Student: An aspartate sits in one strand of this site, hydrogen-bonded to an antibody's light chain. The target is a molybdate transport system regulatory protein from Betaproteobacteria, with this sequence: MNRLPATLTAIEREGAITLLEADALGHTVSLTLLVTSFESIWQVGQQVTLAFKDTEVSLAKSLSGRISLRNRFPVTVESIDHGKVLTRVKLHLAGHPLFAVITTRAAHHLDLQAGDRIEALIKANEMAILE

The starting antibody Fv is: VH: QVQLVQSGAEVKKPGSSVKVSCKASGYTFTNYAMHWVRQAPGQGLEWIGYILPDNGKTEYNQKFKDKATITADESTNTAYMELSSLRSEDTAVYYCARARGDNSYWGQGTLVTVSS VL: DIQMTQSPSTLSASVGDRVTITCSASSSVGSLHWYQQKPGKAPKLLIYTIWLLASGVPARFSGSGSGTEFTLTISSLQPDDFATYYCHQSLGLLLTFGQGTKVEVK

Co-folded model of the target and the binder:
């Protein structure tokens, strides 16, 4: 579970769907939450911890064009642990450790090396808030 | 469709005050912070502070803490910035902005001229 | 608080030149953005998140950097690119701007 401290910067509601924006280490982050009852009161300016699974982190090298994934983080590869099927990649975002788990075939396709400067991509609906 | 429309230029004498308005449209006013930024003639951009229209909470750059007062009126979707004890060095263009990393919307700017 | 220092303060260049502007932060920042401003106009977002082009920004603009050092590059300067450029960063809702770099006709 990746964790990132953040400040809420915007809130949009439409029915049971809440779109939140946050600033995490100077990066704009988008979250799409389904709220079926009034369980949390979100406020702009609120300090939160963002959470997302390492298996939900996609990696891209030299990505161009437009993509629907809203959360794009500039990361540096610290280390790569290749398994037979899955590869675990340790990353840094502004000094914070993050982890991605991708297929080993994908890791080879990207030709990942320690020290590479790449993008970590996370869909807005794969982001959660821990209070 | 997001628009920020500011009040017109002001000419003021030293020692007086001025209140600049910024009317927002095209979005839910209380869902975003509103920032104020100044630019003196020939100078760079300086962040003044923000307001959260939802609850009226403000934060200021320390440089402007005793100069600027930021308020908001939810009923009219309008943010205000009042500058007090005006001096010639307060002559600048003042912008309101809904500015975040991947998108930003700026008002057209309001020139405040302080001269005797 | 974080101070942002741009270099150079003023740059004289000709159409077709490769232009490089740097932004140095007093301490490490996670992300950095660039604004373009022409006289009498509000600033316009040019690059966000170090290297991502804002909508409608031509591909001759690029950004790079990490930590405390960041660069805006114009690969082949065009007449429309004579303007002042600002680096900018946020920490939560707190904003900081560099002092600006004016790119002017040689």
């Amino acid at each position: 579970m990746n964790r990132l401290p953040a400040t809420l910067t915007a809130i949009e509601r439409e029915g049971a769907i809440t779109l939140l924006e946050a600033d995490a280490l100077g990066h704009t982050v988008s979250l799409t939450l389904l709220v079926t009852s009034f369980e949390s009161i979100w406020q702009v300016g609120q300090q939160v911890t963002l959470a997302f699974k390492d298996t939900e982190v996609s990696l891209a090298k030299s990505l161009s064009g437009r993509i629907s994934l809203r959360n794009r983080f500039p990361v540096t590869v610290e280390s790569i642990d290749h398994g037979k099927v899955l590869t675990r990649v340790k990353l840094h975002l502004a000094g914070h450790p993050l982890f991605a788990v991708i297929t080993t075939r994908a890791a080879h396709h990207l030709d990942l090396q320690a020290g590479d400067r790449i993008e970590a991509l996370i869909k807005a609906n794969e982001m959660a808030i821990l209070e | 469709q997001v628009q920020l429309v500011q009040s017109g230029a002001e000419v003021k004498k030293p020692g007086s005050s001025v209140k600049v308005s910024c009317k927002a449209s095209g979005y839910t006013f209380t869902n975003y912070a509103m920032h104020w930024v100044r630019q003196a003639p020939g100078q760079g951009l300086e962040w003044i502070g923000y307001i959260l229209p939802d609850n009226g909470k403000t934060e200021y750059n320390q440089k402007f803490k005793d100069k600027a007062t930021i308020t908001a009126d939810e009923s009219t979707n309008t943010a205000y910035m009042e500058l007090s004890s005006l001096r010639s060095e307060d002559t600048a263009v003042y912008y309101c902005a809904r500015a975040r990393g991947d998108n930003s919307y700026w008002g057209q700017g309001t020139l405040v001229t302080v001269s005797s | 608080d974080i101070q942002m220092t741009q270099s150079p303060s003023t740059l004289s260049a000709s159409v077709g030149d490769r232009v490089t502007i740097t932004c140095s932060a007093s301490s490490s920042v996670g992300s950095l953005h660039w604004y373009q401003q022409k006289p009498g106009k509000a600033p316009k977002l040019l690059i966000y998140t170090i290297w991502l082009l804002a909508s409608g920004v031509p591909a001759r603009f690029s950004g790079s950097g990490s930590g405390t050092e960041f660069t805006l590059t114009i690969s082949s300067l065009q007449p429309d690119d004579f303007a002042t450029y600002y680096c900018h960063q946020s920490l939560g809702l707190l904003l900081t701007f560099g002092q600006g770099t004016k790119v002017e006709v040689k």

Tutor: That aspartate is D23. Every structure and binding change here is a computed prediction, not a measurement. Numbering runs sequentially along each chain; HC and LC mark the antibody's heavy and light chains, and unmarked residues are the target's.

Student: LC S31 rests against G26 and H27, and the LC G92 backbone hydrogen-bonds to D23. Where does LC S31L/G92P land relative to the start?

Tutor: Far below it in predicted binding, with no reliable pose. Proline lacks an amide hydrogen, so it may break the D23 bond, though leucine could share the blame.

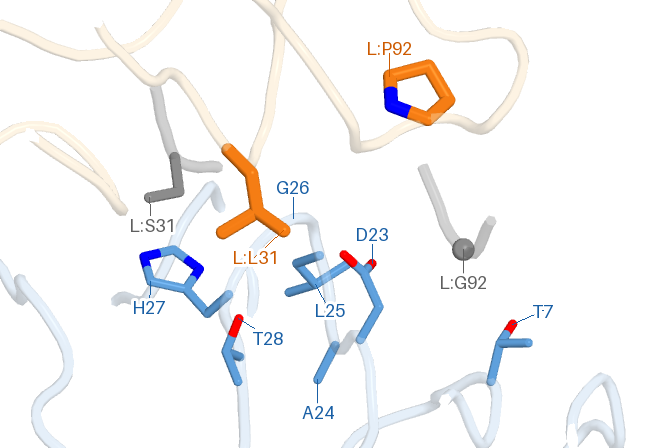
LC S31L/G92P overlaid on the earlier pose near D23, G26 and H27, with old side chains gray, new ones orange and target residues blue. Throughout, dashed lines are the polar contacts of just the one model drawn; the description keeps to bonds found in a majority of the models.

Student: HC R100 grazes T9 and T28, while LC S90 and LC G92 hydrogen-bond to D23. Does the mutant HC R100F/LC S90T/G92N bind less well than the start?

Tutor: Yes, less well, by prediction. Its placement is uncertain, so contacts cannot say why.

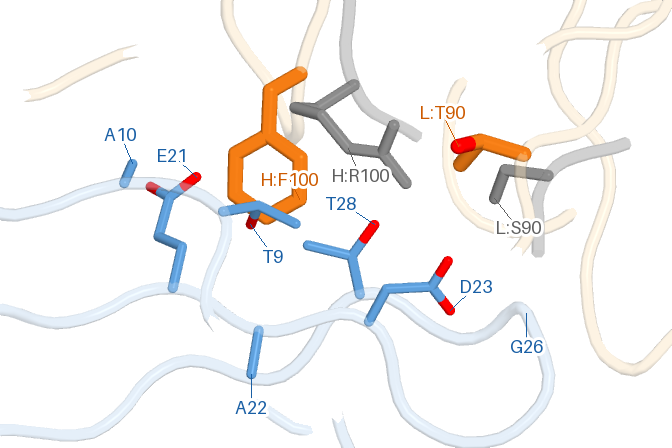
HC R100F/LC S90T with T9, D23 and T28.

Student: LC L52 leans on R72. Would you expect LC L52M/S90P, which also removes the serine bonded to D23, to loosen the hold?

Tutor: Yes, the modelled hold loosens greatly, and no clear pose emerges. Proline may distort the loop facing D23.

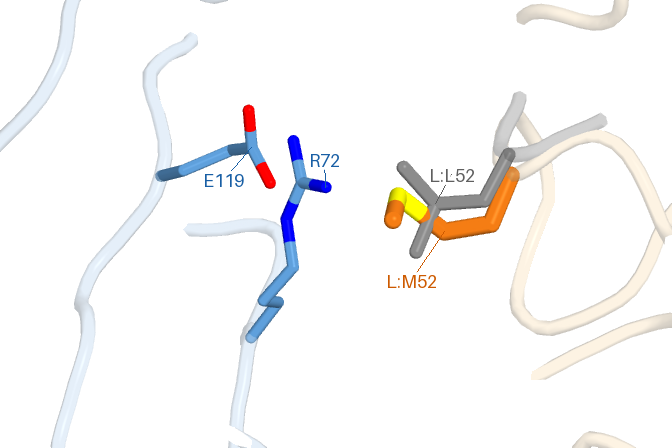
LC L52M overlaid on the earlier pose beside R72 and E119.

Student: HC Y32 touches A10 and hydrogen-bonds to E12; LC W51 lies against P74 and E119. Is HC Y32H/LC W51L going to bind worse?

Tutor: Yes, far worse, the prediction says. There is no dependable pose, but shrinking both aromatics plausibly costs packing.

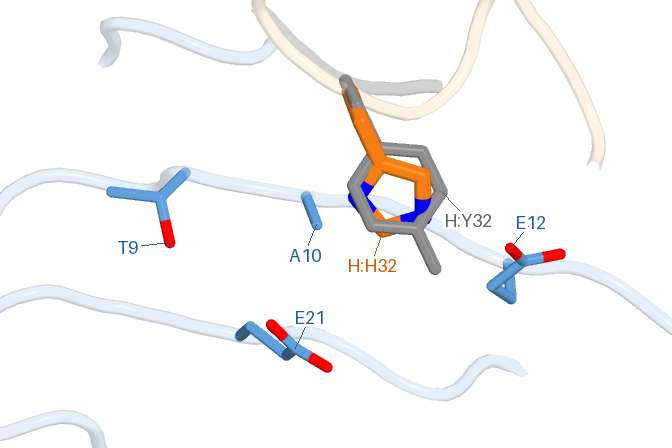
HC Y32H overlaid on the earlier pose near A10 and E12.

Student: Consider HC D54H/LC H33T. The aspartate has no steady contact, and LC H33 only brushes G26. Does this raise, lower or preserve binding?

Tutor: It raises predicted binding and becomes the current lead. HC H54 settles against Q43 and V44, while LC T33 makes no lasting contact. LC S66 gains a hydrogen bond to R117, and LC S31 leaves G26. The new ring's packing may help, but neither edit is tested alone.

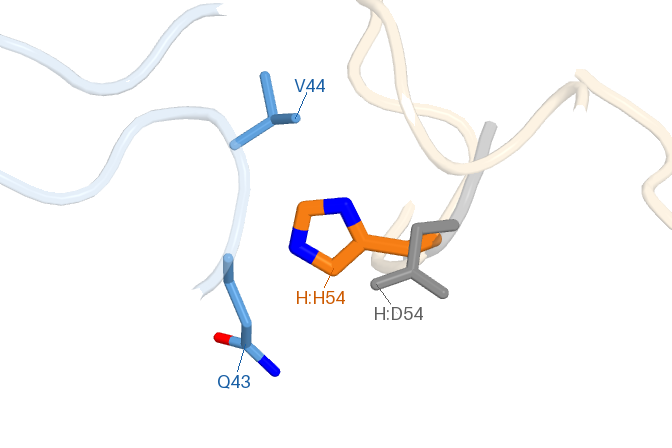
HC D54H beside Q43 and V44.

Student: HC L52 touches V44, LC W51 covers P74 and E119, and LC S90 bonds to D23. Relative to the current lead, would HC L52W/LC W51A/S90H be expected to raise or lower binding?

Tutor: Lower it, most likely by a lot. No convincing pose forms; crowding at V44 and lost packing at P74 are both possible.

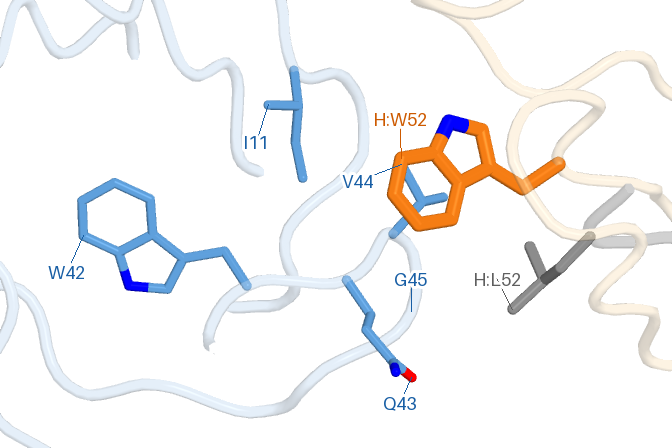
HC L52W near W42, Q43 and V44.

Student: LC G30 and LC G92 bond through their backbones to H27 and D23, respectively. Where does LC G30L/G92M land against the current lead?

Tutor: Far below it, as computed, and without a settled pose. These loops may have little room for bulky side chains.

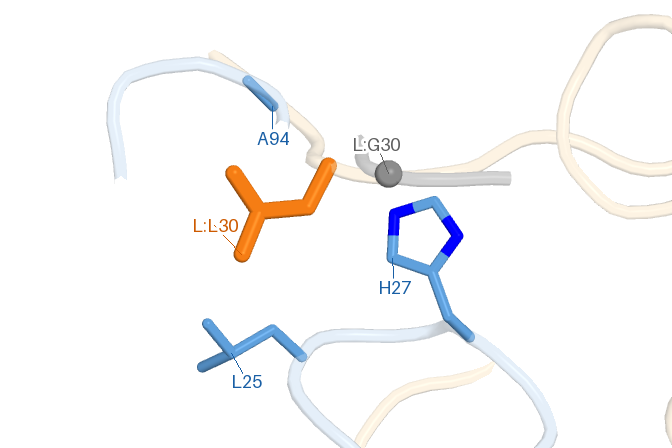
LC G30L with L25, H27 and A94.

Student: HC T30 skims V44, and LC S90 still bonds to D23. Does HC T30A/LC S90D bind less well than the current lead?

Tutor: Yes, predicted binding is much weaker. The pose is unresolved, but an aspartate facing D23 would probably be repelled.

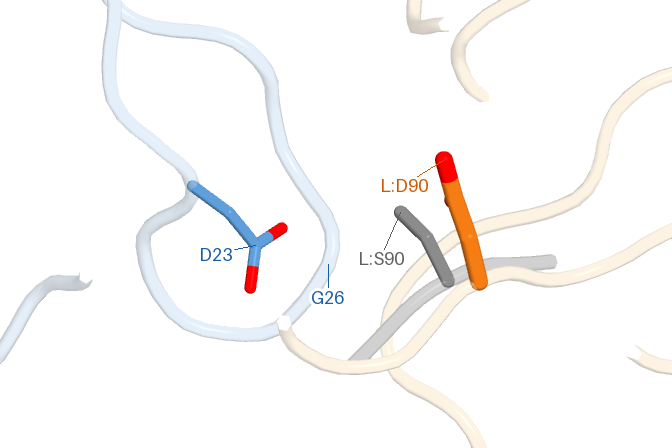
LC S90D near D23 and G26.

Student: HC N31 packs against I11 and hydrogen-bonds to its backbone, HC H54 touches Q43 and V44, and LC L91 grazes D23. Would you expect HC N31D/H54N/LC L91R to loosen the hold?

Tutor: No, the modelled hold is about unchanged, and the current lead stays. HC D31 keeps the backbone pairing with I11 but trades its side-chain bond for a salt bridge to R13. HC N54 and LC R91 scarcely reach the target. Gains and losses may cancel.

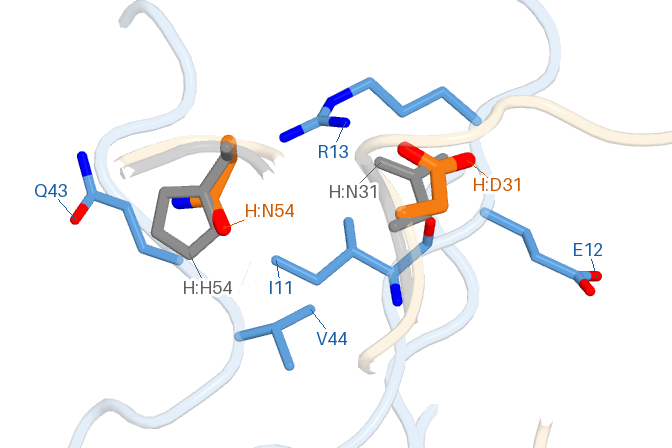
HC N31D/H54N with I11, R13, Q43 and V44.

Student: HC Y32 contacts A10 and E12, and LC L93 rests on T9. Is HC Y32W/LC L93Y going to bind worse?

Tutor: Yes, much worse in the prediction, with no trustworthy pose. Tryptophan lacks the hydroxyl that likely bonds to E12, and either larger residue might fit poorly.

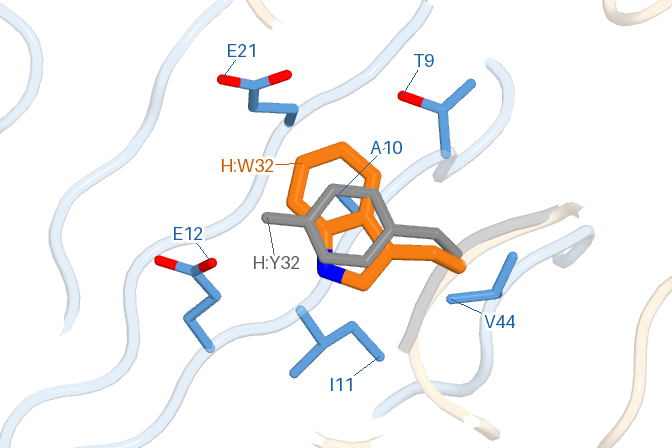
HC Y32W near T9, A10 and E12.

Student: Consider HC L52K/D102E. The leucine touches V44, and the aspartate forms a salt bridge with R70. Is binding raised, lowered or preserved?

Tutor: Sharply lowered, by computation, and the placement is unclear. Lysine probably suits nonpolar V44 badly, though the longer acid could also matter.

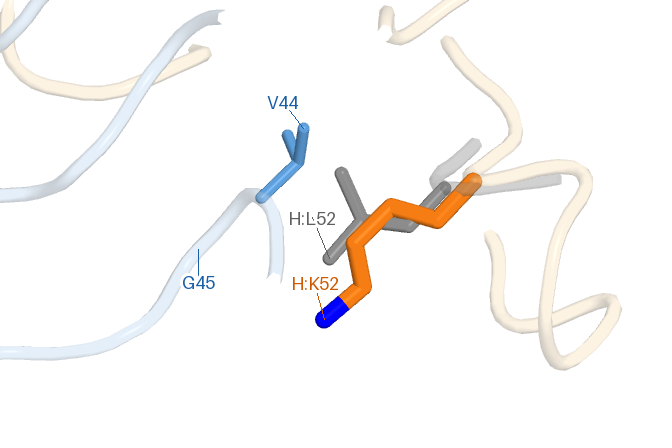
HC L52K beside V44 and G45.

Student: HC N31D/L52I changes the residues on I11 and V44. Would it be expected to raise or lower binding?

Tutor: Neither; binding likely stays about level, so the current lead stands. HC D31 keeps the I11 backbone pairing and touches E12. HC I52 still meets V44, although HC H54 no longer does. A similar aliphatic side chain seems acceptable there.

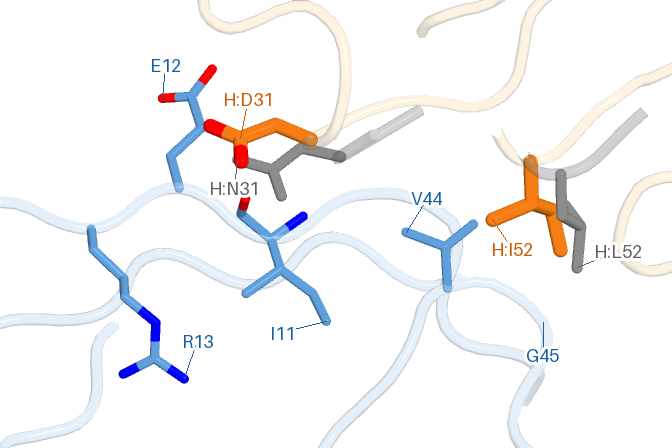
HC N31D/L52I with I11, E12 and V44.

Student: Where does LC W51L/G92N land, replacing the tryptophan on P74 and E119 and the glycine bonded to D23?

Tutor: Far below the current lead in predicted binding. LC N92 keeps the D23 backbone bond and adds one to T7, but LC L51 loses P74 and only skims R72 and E119. The bonds from LC S90 to D23 and LC S66 to R117 vanish, and HC D102 nears like-charged E21. Lost aromatic packing is a plausible contributor.

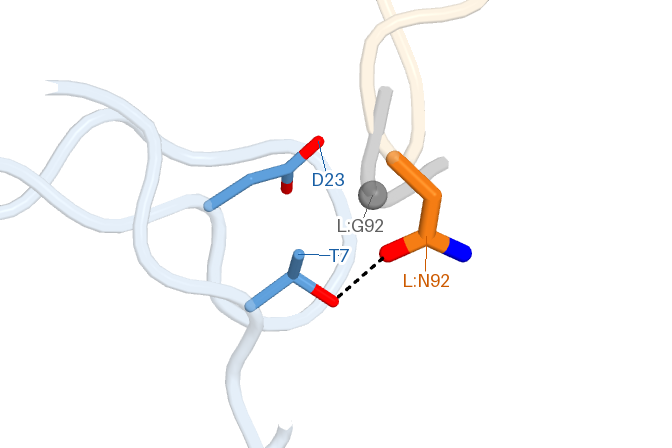
LC G92N with T7 and D23.

Student: LC G30 bonds to H27, LC L52 leans on R72, and LC S90 bonds to D23. Does LC G30S/L52R/S90R bind less well than the current lead?

Tutor: No, it is predicted to bind better, and all three edits carry forward. LC S30 hydrogen-bonds to the L25 backbone. LC R52 forms a salt bridge with E119 and, despite the like charge, lies against R72 and bonds to its backbone. LC R90 pairs with D23 and hydrogen-bonds to T28. Elsewhere, LC L91 meets L25, and HC D102 swaps R70 for T28. Matching the target's acids with arginines probably helps.

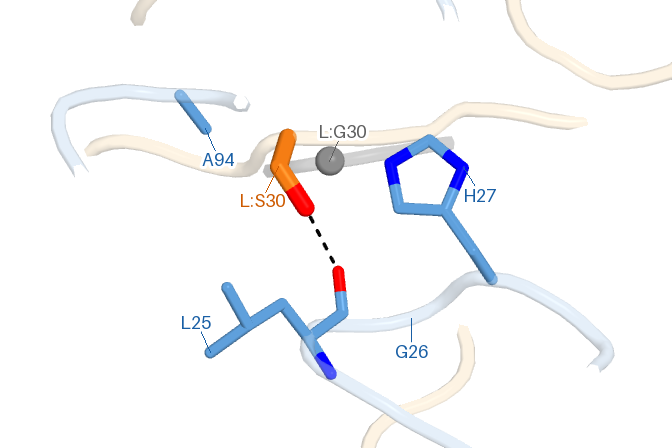
LC G30S near L25, G26 and H27.

Student: HC A33 brushes T9 and V44, LC S30 bonds to L25, and LC R52 engages R72 and E119. Would you expect HC A33P/LC S30R/R52S to loosen the hold?

Tutor: Yes, the computed hold is far looser. HC P33 packs against V44 and LC R30 against L25, but the L25 hydrogen bond and E119 salt bridge are gone. LC R90 also loses its D23 bridge, HC D102 its T28 bond, and LC L91 its L25 contact. The new packing apparently cannot repay those losses.

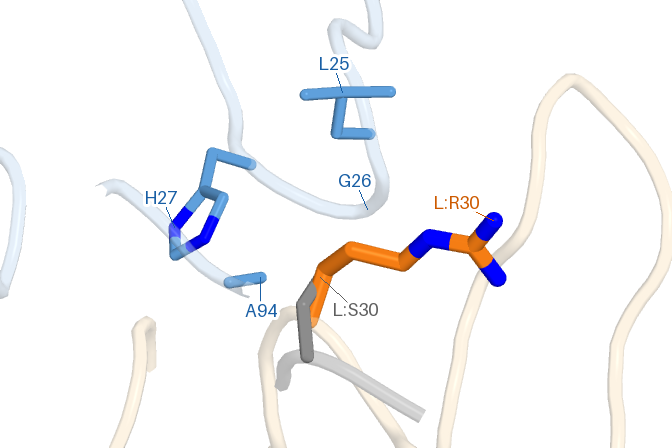
LC S30R near L25, G26 and H27.

Student: HC A99 has no steady contact, and LC S31 touches H27. Is HC A99R/LC S31N going to bind worse?

Tutor: No, better, according to the prediction, making it the current lead. HC R99 lies against T9, forms a salt bridge with D23 and hydrogen-bonds to T28, while LC R90 gives up those last two links. LC N31 touches G26 and H27 and bonds to the G26 backbone. The gain may come from a better-placed arginine, the asparagine or both.

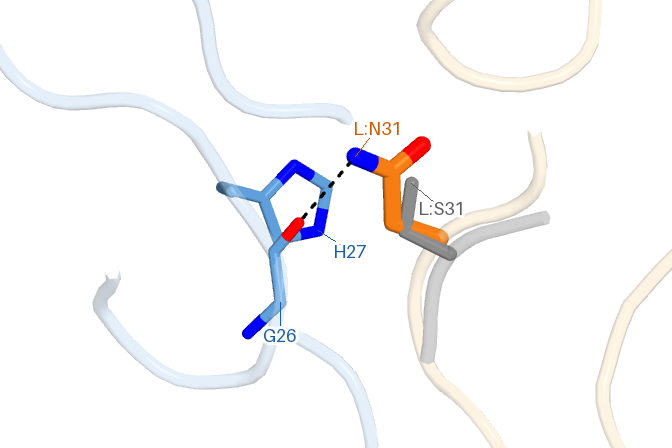
LC S31N beside G26 and H27.

Student: Which design is best overall?

Tutor: That mutant, which carries HC D54H/A99R and LC G30S/S31N/H33T/L52R/S90R. It is predicted to bind far better than the start, with a confidently modelled interface. Its sequence is: VH: QVQLVQSGAEVKKPGSSVKVSCKASGYTFTNYAMHWVRQAPGQGLEWIGYILPHNGKTEYNQKFKDKATITADESTNTAYMELSSLRSEDTAVYYCARRRGDNSYWGQGTLVTVSS VL: DIQMTQSPSTLSASVGDRVTITCSASSSVSNLTWYQQKPGKAPKLLIYTIWRLASGVPARFSGSGSGTEFTLTISSLQPDDFATYYCHQRLGLLLTFGQGTKVEVK

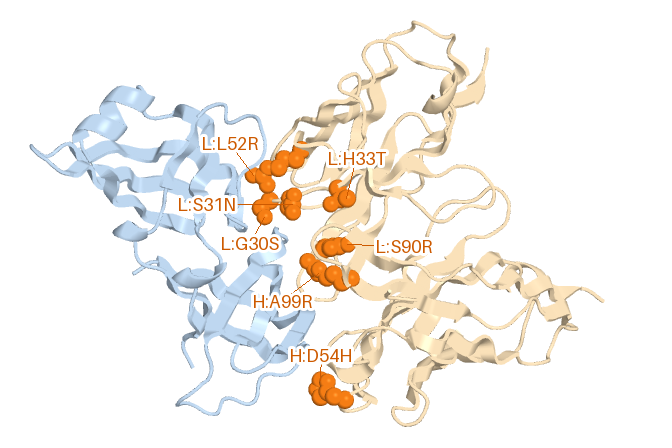
The final complex, with the target pale blue, the binder pale orange and side chains changed from the start as orange spheres.

Student: So what does this target want from a binder?

Tutor: The predictions favor arginines facing its acids, HC R99 at D23 and LC R52 at E119, and small polar residues, LC S30 and LC N31, bonding to the backbone of L25 through H27. They favor keeping aromatic HC Y32 on A10 and E12 and LC W51 on P74, an aliphatic residue at HC 52 against V44, and backbone bonds from HC 31 to I11 and LC G92 to D23.

Because edits always come in groups, these preferences are inferences. On that footing, avoid replacing those aromatics or LC G92, adding bulk at LC 30, putting a charge or large ring at HC 52, and placing proline or an acid opposite D23.